Side-chain changes in a minibinder against a GntR family regulator

The target was a GntR family transcriptional regulator from Proteinivoraceae, possibly a single domain of the full protein.

Target sequence: MNNVKRDPRPLYLIVKDRLLELIKKGYYTNGSKLPSEFELAKDFGVSRPTLREALRVLEEENILVKKHGVGTFVNSTPTKIKSGIENLLSVTESIEQLNLKAGTKILSVQIVTSDDKDGQKLNLSSPAPLIKLERVRTADGEPVVFCIDKIPQSNLDKNLFENIEGSIFELLESHYNKKITYAVSEIVPVLANFKLADALGISSRTPLLLLEQVHFTNDDQPILYSKNYFRADKFAFHVVRKRV

Starting minibinder, 94 residues: GDGDDEAEAAIEAIAEERLRLFAMEQVRALIRQNDSPDLLAALRQYLGNLEAGGEAARTVPRSDGLSPADRQVMLDLYAKLEEFDERTRAELRQ

A model of the two together, with the target as the first chain:
């Protein structure tokens, strides 16, 4: 076991997630004023710059709002699911972190033969059978993400996916007895085609954000190739970029 | 610049109108060829949107309540529309 398997997240993201958890549990209620940066930094045992960066991310996620000259407040009317793309969350986790109920509409479960792109993404030396899962993910019943997932079939029973209700990460981690530790994502703006418009309940040509990604276990095995089409009016993604 | 934006807007408008007319033809044919009440309701809703034109023509029906066979009819329609739209846009840019 080497050090690269520890949680590599910057400290400010750990603080952000903890503060978000406290808000979800009602320790800080919607519309309430947070303690000052100084007091929060002391409470969390972190530097003020670290806390400030955590607060800034939560402001960008519409969880917090600064009122000039008054303070920082828990937002009483969030409009979008905001997420930092540097943290690998399942679609389920992304929805649930804002205290929304995640749901699933399974559109199709098929066995398909890998094409060349699938082979490159999943490190397959020859055409192989894949489980292809198409789902619409819902937040409080509203369609928000269209997901296409391709998984090497291996010893997986297709029927495990026909009634999947939760995170595909949990199912795959149990099957492989390994954790999904990172993904490589390509982020692409696209326009909704007719199938996506139907599935998501939006007009055709509505902008979507496609996250095309390959998920890896802790021993660098690619086990999941996904195309996740996020409604741009329901999600905003951000990343902290460090100047080096 | 402005000229490139205006040319692209013109291509977009022509392509959307051609797609709308093609879609109406395809939907009318499917209405004649099918007798499933739920599928026909979805097709007639879509035809009404297409006939209204403008922004309404971008509203597709929801197929998530249809049987698998009826939903496949909608998916096959979408594929035909996508192929037509791609061809039209390629031709307009030549």
């Amino acid at each position: 076991m080497n050090n690269v398997k520890r949680d590599p997240r910057p400290l400010y993201l750990i603080v952000k997630d903890r503060l978000l958890e406290l808000i979800k549990k009602g320790y800080y209620t919607n519309g309430s004023k947070l303690p000052s940066e100084f007091e929060l930094a002391k409470d969390f045992g972190v530097s003020r710059p670290t806390l400030r960066e955590a607060l800034r991310v939560l402001e960008e996620e519409n969880i917090l709002v600064k009122k000039h000259g008054v303070g920082t407040f828990v937002n009483s009317t969030p409009t979008k699911i905001k997420s930092g793309i540097e943290n690998l969350l399942s679609v389920t986790e992304s929805i649930e972190q804002l205290n929304l109920k995640a749901g699933t509409k399974i559109l199709s479960v098929q066995i398909v033969t890998s094409d060349d792109k699938d082979g490159q993404k999943l490190n397959l030396s020859s055409p192989a059978p894949l489980i292809k899962l198409e789902r619409v993910r819902t937040a409080d019943g509203e369609p928000v993400v269209f997901c296409i997932d391709k998984i090497p079939q291996s010893n997986l029973d297709k029927n495990l996916f026909e009634n999947i209700e939760g995170s595909i990460f949990e199912l795959l981690e149990s099957h492989y007895n390994k954790k999904i530790t990172y993904a490589v994502s390509e982020i692409v703006p696209v326009l909704a085609n007719f199938k996506l418009a139907d599935a998501l309940g939006i007009s055709s040509r509505t902008p979507l954000l496609l996250l095309e990604q390959v998920h890896f276990t802790n021993d660098d095995q690619p086990i999941l190739y996904s195309k996740n089409y996020f409604r741009a009016d329901k999600f905003a993604f951000h990343v902290v970029r460090k100047r080096v | 610049g402005d000229g490139d934006d205006e040319a692209e807007a013109a291509i977009e408008a022509i392509a959307e109108e051609r797609l709308r007319l093609f879609a109406m033809e395809q939907v009318r044919a499917l209405i004649r060829q099918n007798d499933s009440p739920d599928l026909l309701a979805a097709l007639r809703q879509y035809l009404g949107n297409l006939e209204a034109g403008g922004e309404a023509a971008r509203t597709v029906p929801r197929s998530d309540g249809l049987s698998p066979a009826d939903r496949q009819v909608m998916l096959d329609l979408y594929a035909k529309l996508e192929e037509f739209d791609e061809r039209t846009r390629a031709e307009l840019r030549q």

The site comprised target residues F194, K195, A197 and D198 in a helix, K105, L107, P143 and R205 in strands, and N193 and G201 to S204 in loops. All structures and binding outcomes described here were computed rather than measured.

In the starting binder, L19 in helix 1, V60 in a loop, and Y78, L81 and E82 in helix 3 surrounded target F194. The binder loop from R58 to D64 also reached target S204, G201, D198 and K105. Each variant was built on and compared with the best design so far, called the template. Below, residues belong to the binder unless marked as the target's.

The first variant carried I31L, at a helix 1 position with no lasting target contact. Predicted binding was essentially unchanged. Leucine also stayed clear of the target, and the similar size and hydrophobicity of the two residues probably made them interchangeable. The starting design remained the template.

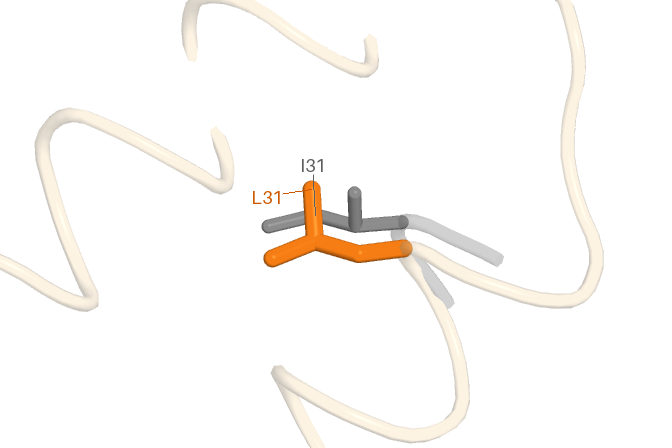
I31L, with no target residue near enough to draw; close-ups show the old side chain in gray, the new one in orange and target residues in blue. The close-ups each come from a single predicted structure, whose polar contacts are dashed; the text counts only contacts that most of the models share.

E12D/A13E/E82N altered two helices. In helix 1, E12 had formed a salt bridge with target R205 and A13 had no regular partner; in helix 3, E82 had rested against target N193 and F194 and hydrogen-bonded to the latter's backbone. This variant came out ahead in the prediction and became the template. The shorter D12 and N82 preserved those contacts, E13 added none, and E16 now lay against target R205. L75 and Y78 lost contact with target K195, and Y78 lost its hydrogen bond to target D198. A compact, neutral amide may suit the edge of the hydrophobic patch better than glutamate, but no single change could be credited.

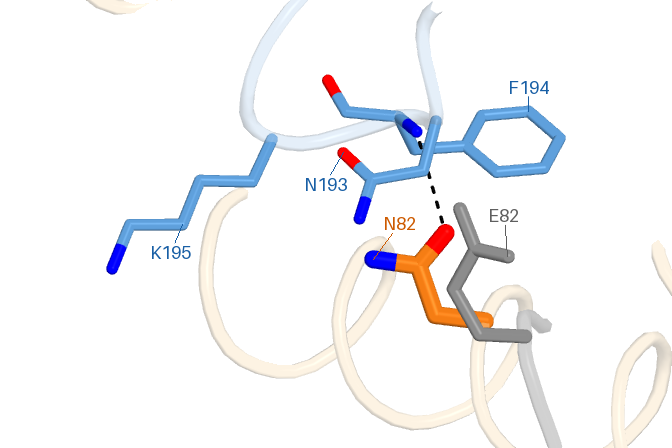
E82N beside target N193, F194 and K195.

E16Q removed the charge from a helix 1 glutamate that, in the template, lay along target R205 and formed a salt bridge with it. The prediction placed the two designs level, and the change was not kept. Q16 still touched the arginine without the ion pair, while R58 gained contact with target S203 and a hydrogen bond to the backbone of target S204, its charge no longer close to target R205. These adjustments may have offset the lost salt bridge.

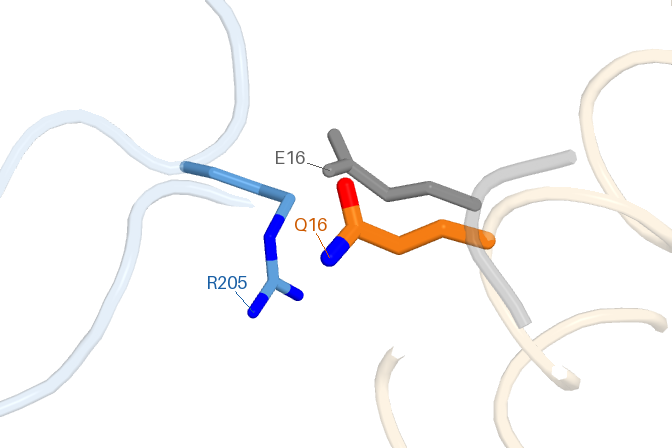
E16Q beside target R205.

R58M/R71I/L81H combined one loop change with two in helix 3. R58 had made a backbone-to-backbone hydrogen bond with target S204 and leaned on target R205 despite their like charges; R71 had grazed target L107, and L81 had pressed against target F194. The variant was expected to be a far weaker binder. It could not be placed reliably on the target, so its contacts were unknown. Losing the loop arginine or putting a more polar histidine against the target's phenyl ring could each have contributed.

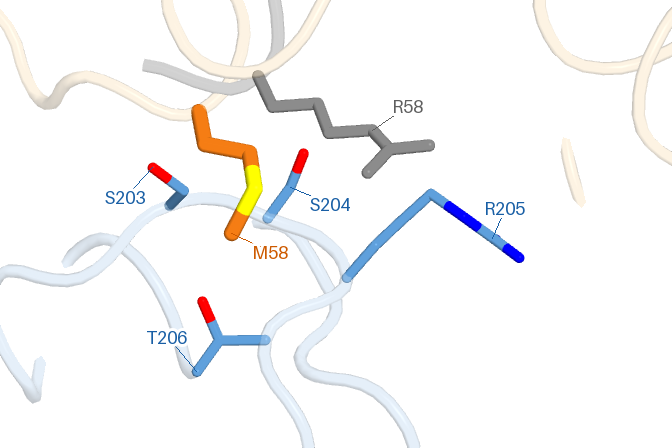
R58M, laid onto the template's pose, with target S203, S204, R205 and T206.

A42F put a large aromatic ring in helix 2, where alanine had made no sustained target contact. It came out far behind in the prediction. F42 did not engage the target either, but the interface shifted: R58 no longer leaned on target R205, and V60 left target A197, while R71 and D85 formed salt bridges with target D198 and R205, respectively. The added bulk may have disturbed the binder's own packing and displaced the loop.

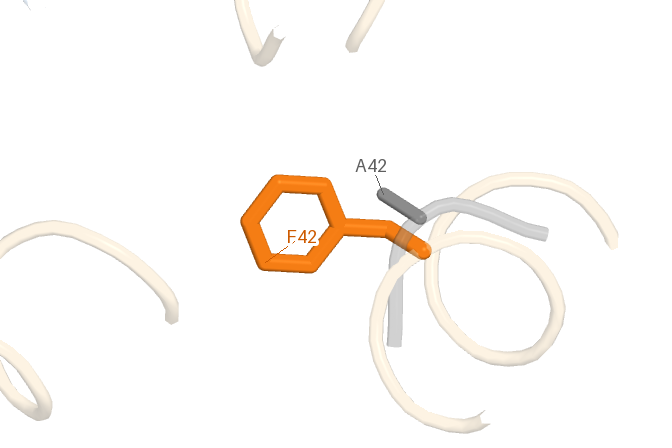
A42F, with no target residue close enough to draw.

In G3D/R58F/S63P, the replaced residues were a helix 1 glycine without a target partner, the arginine beside target S204 and R205, and a loop serine that hydrogen-bonded to target D198 through both backbone and side chain. Much weaker binding was predicted, and no dependable bound arrangement emerged. Proline has neither the backbone NH nor the hydroxyl of serine, and phenylalanine lacks arginine's polar tip, so either loop change was a plausible cause.

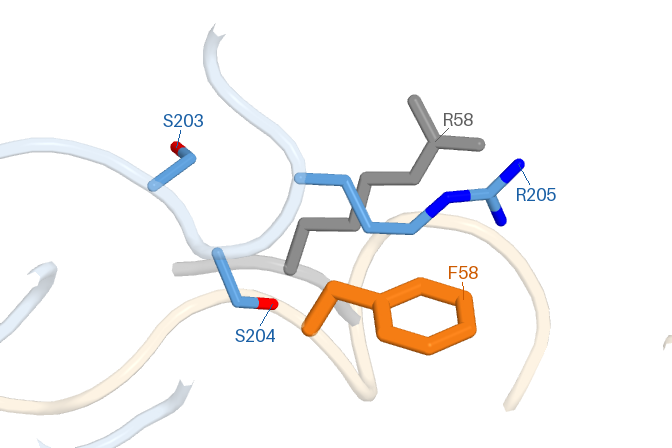
R58F with target S203, S204 and R205.

R58M/V60I/S63P placed all its changes in the loop, where V60 had touched target F194, A197 and D198, between the hydrogen bonds made by R58 and S63. The prediction put this variant far behind the template and left its position on the target uncertain. It shared S63P and the loss of R58 with the preceding variant, which suggested a common cause, but the effect of V60I could not be separated.

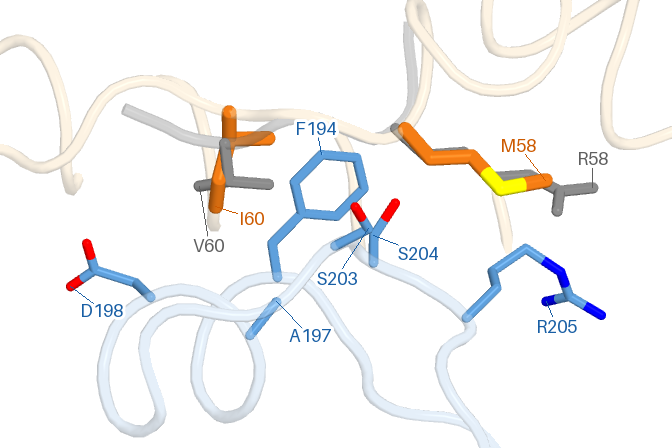
V60I and R58M with target F194, A197, D198, S203, S204 and R205.

D12E/I31L/R58F restored the longer acid at the salt bridge to target R205, repeated the swap at the noncontacting I31, and replaced the arginine beside target S204 and R205. A far weaker binder was expected, with no trustworthy model of the complex. Because E12 had formed that salt bridge in the starting design and I31L alone had been neutral, R58F was the likeliest cause.

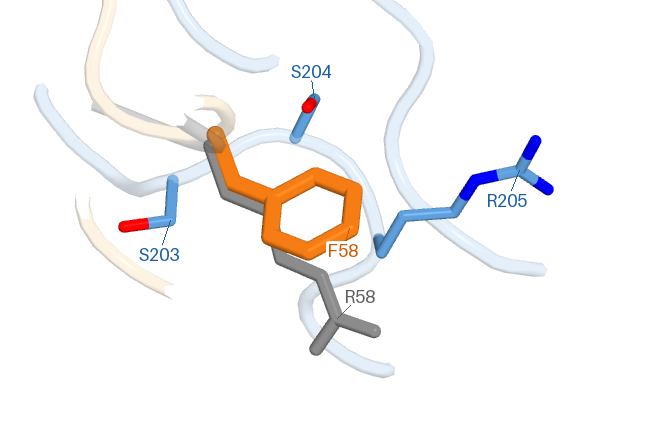
R58F beside target S203, S204 and R205.

M74V replaced a helix 3 methionine that had no persistent contact with the target. The variant came out behind in the prediction. Valine made no contact either, so the interface did not explain the result, although β-branched residues generally favor helices less than methionine does.

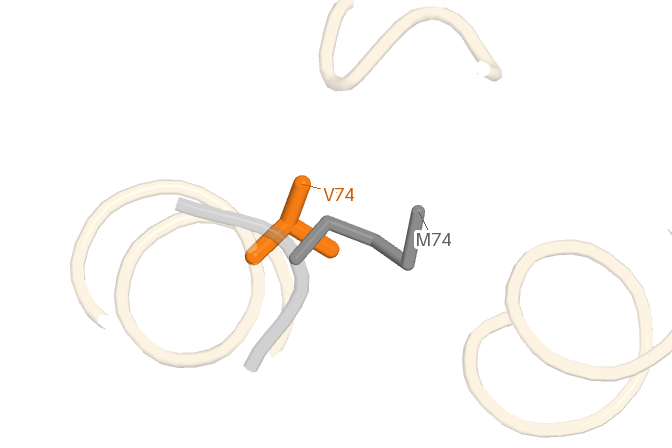
M74V, with no target residue within drawing range.

V60I, made alone, added a methylene group to the loop residue lying against target F194, A197 and D198. This variant was expected to be a stronger binder and became the template, which now carried E12D/A13E/V60I/E82N. Isoleucine touched the same target residues and probably filled the space among them more completely while keeping valine's branched shape. The result suggested that the earlier loop variant had suffered from R58M, S63P or both.

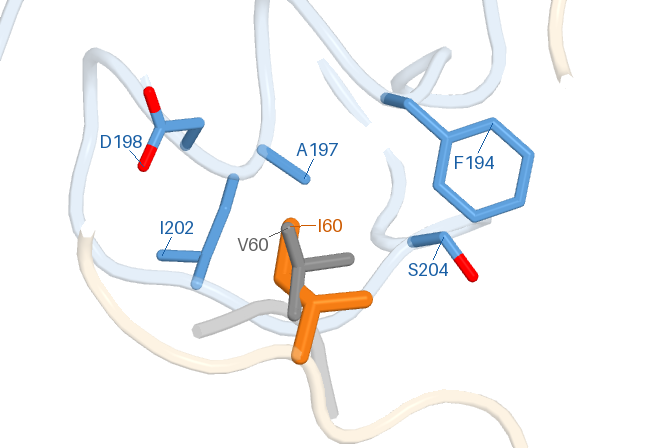
V60I among target F194, A197, D198, I202 and S204.

A42F was then made in the new template, where the helix 2 alanine still had no target partner. Predicted binding was again much weaker. F42 remained out of contact, and although M74 reached target D198, I60 lost its contact and S63 its backbone hydrogen bond with that residue. R58 also came away from target R205. Loop contacts thus suffered in both backgrounds, consistent with an indirect effect of crowding within the binder.

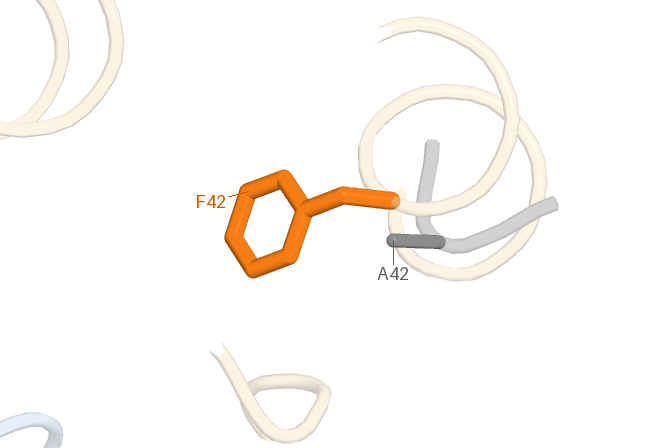
A42F, with no target residue near enough to show.

E16Q was also repeated, neutralizing the glutamate that touched target R205 and paired with its charge. The variant came out about even in the prediction, and E16 was retained. Q16 stayed against the arginine and now hydrogen-bonded to it. R58 gained contact with target S203 and hydrogen bonds to target T206 and the target S204 backbone, and its charge moved away from target R205. As before, new polar contacts appeared to compensate for the ion pair.

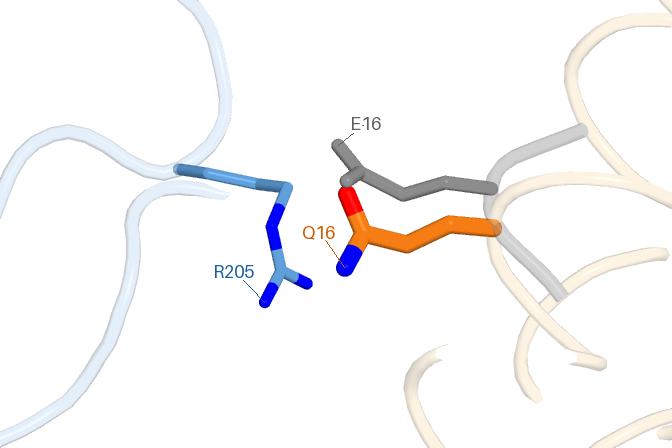
E16Q next to target R205.

S63K introduced a long, positive side chain in place of the loop serine that hydrogen-bonded to target D198. It was expected to be a weaker binder. K63 bonded to the backbone of target D198 instead and sat near target K105, whose salt bridge with D64 disappeared. R71 gained a salt bridge with target D198, but repulsion between the lysines and loss of the serine's bonds probably outweighed it.

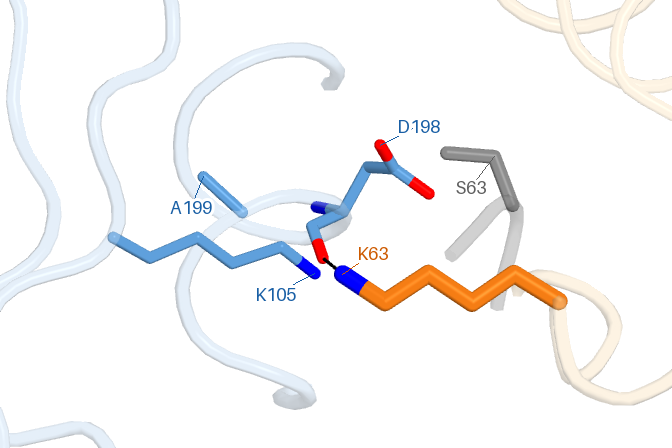
S63K with target K105, D198 and A199.

R58E reversed the charge of the residue that paired with the backbone of target S204 and lay beside the positive target R205. The variant fell far behind in the prediction, and its binding position could not be established. Charge complementarity alone would have favored glutamate, so the arginine's reach and flat guanidinium group, or a role in shaping the loop, may have mattered more than the repulsion.

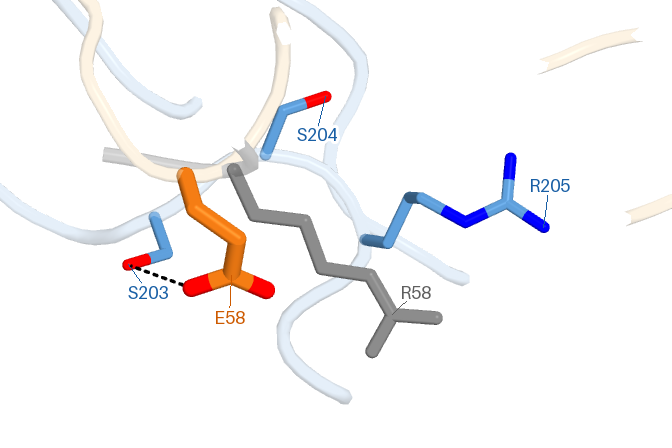
R58E with target S203, S204 and R205.

L19F/R58K/R89A enlarged the helix 1 leucine touching target F194, exchanged the loop arginine at target S204 and R205 for lysine, and removed a helix 3 charge near target R205. The combination was expected to be a much weaker binder. F19 still met target F194, and K58 kept the backbone pairing with target S204, with a further hydrogen bond to that residue. However, K58 remained near the charge of target R205 without resting on it, A89 made no contact, and D12 lost its salt bridge. Lysine may have been an incomplete substitute for arginine, though the changes were not tested separately.

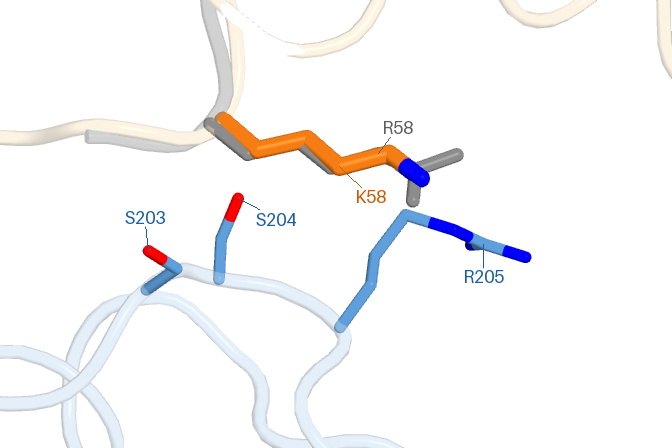
R58K with target S203, S204 and R205.

L75Q placed a polar residue at a helix 3 position that only brushed target D198. The prediction showed no appreciable difference, and the template was kept. Glutamine made the same glancing contact, suggesting that this peripheral position contributed little.

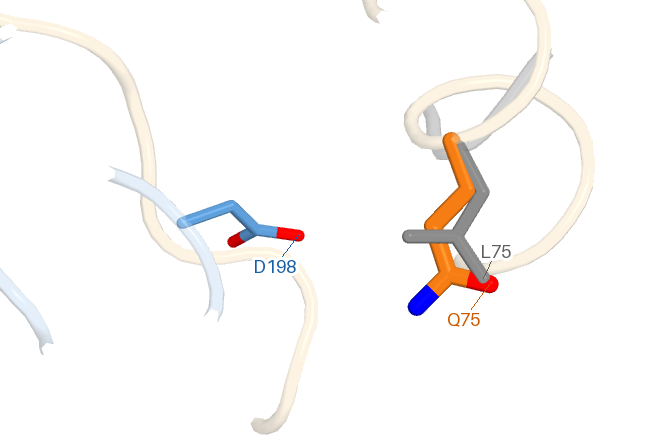
L75Q beside target D198.

R58S shortened the arginine at target S204 and R205 to a small, neutral side chain. This variant came out far behind in the prediction and had no reliable placement on the target. Serine removed the like charge and could in principle have made the same backbone hydrogen bond, which again pointed to a need for the arginine side chain itself.

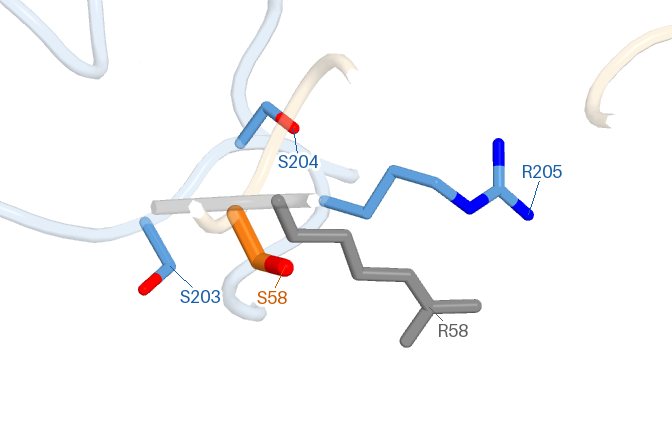
R58S, laid onto the template's pose, with target S203, S204 and R205.

The best design overall carried E12D/A13E/V60I/E82N. It was expected to be a stronger binder than the starting design, and its interface was modelled with confidence.

Final sequence: GDGDDEAEAAIDEIAEERLRLFAMEQVRALIRQNDSPDLLAALRQYLGNLEAGGEAARTIPRSDGLSPADRQVMLDLYAKLNEFDERTRAELRQ

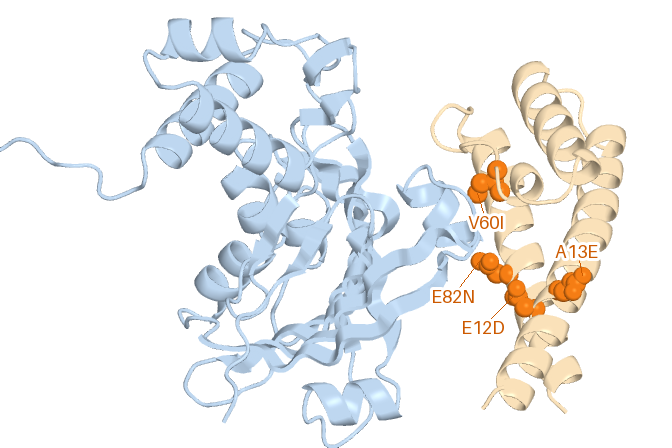
The final complex, with the target in pale blue, the binder in pale orange and side chains that differ from the start as orange spheres.

Overall, the predictions favored a binder that enclosed target F194 with the hydrophobic side chains of L19, I60, Y78 and L81, with isoleucine preferred to valine at position 60 and a polar residue such as N82 bonding to the target backbone. The favored loop kept arginine at 58 against target S204 and R205, a small hydrogen-bonding serine at 63 for target D198, and an acid at 64 for target K105. Target R205 was met by an acid at 12 and either glutamate or glutamine at 16. The predictions argued most consistently against replacing R58, even though it faced a like charge. They also disfavored lysine at 63 and, away from direct contact, phenylalanine at 42 and valine at 74.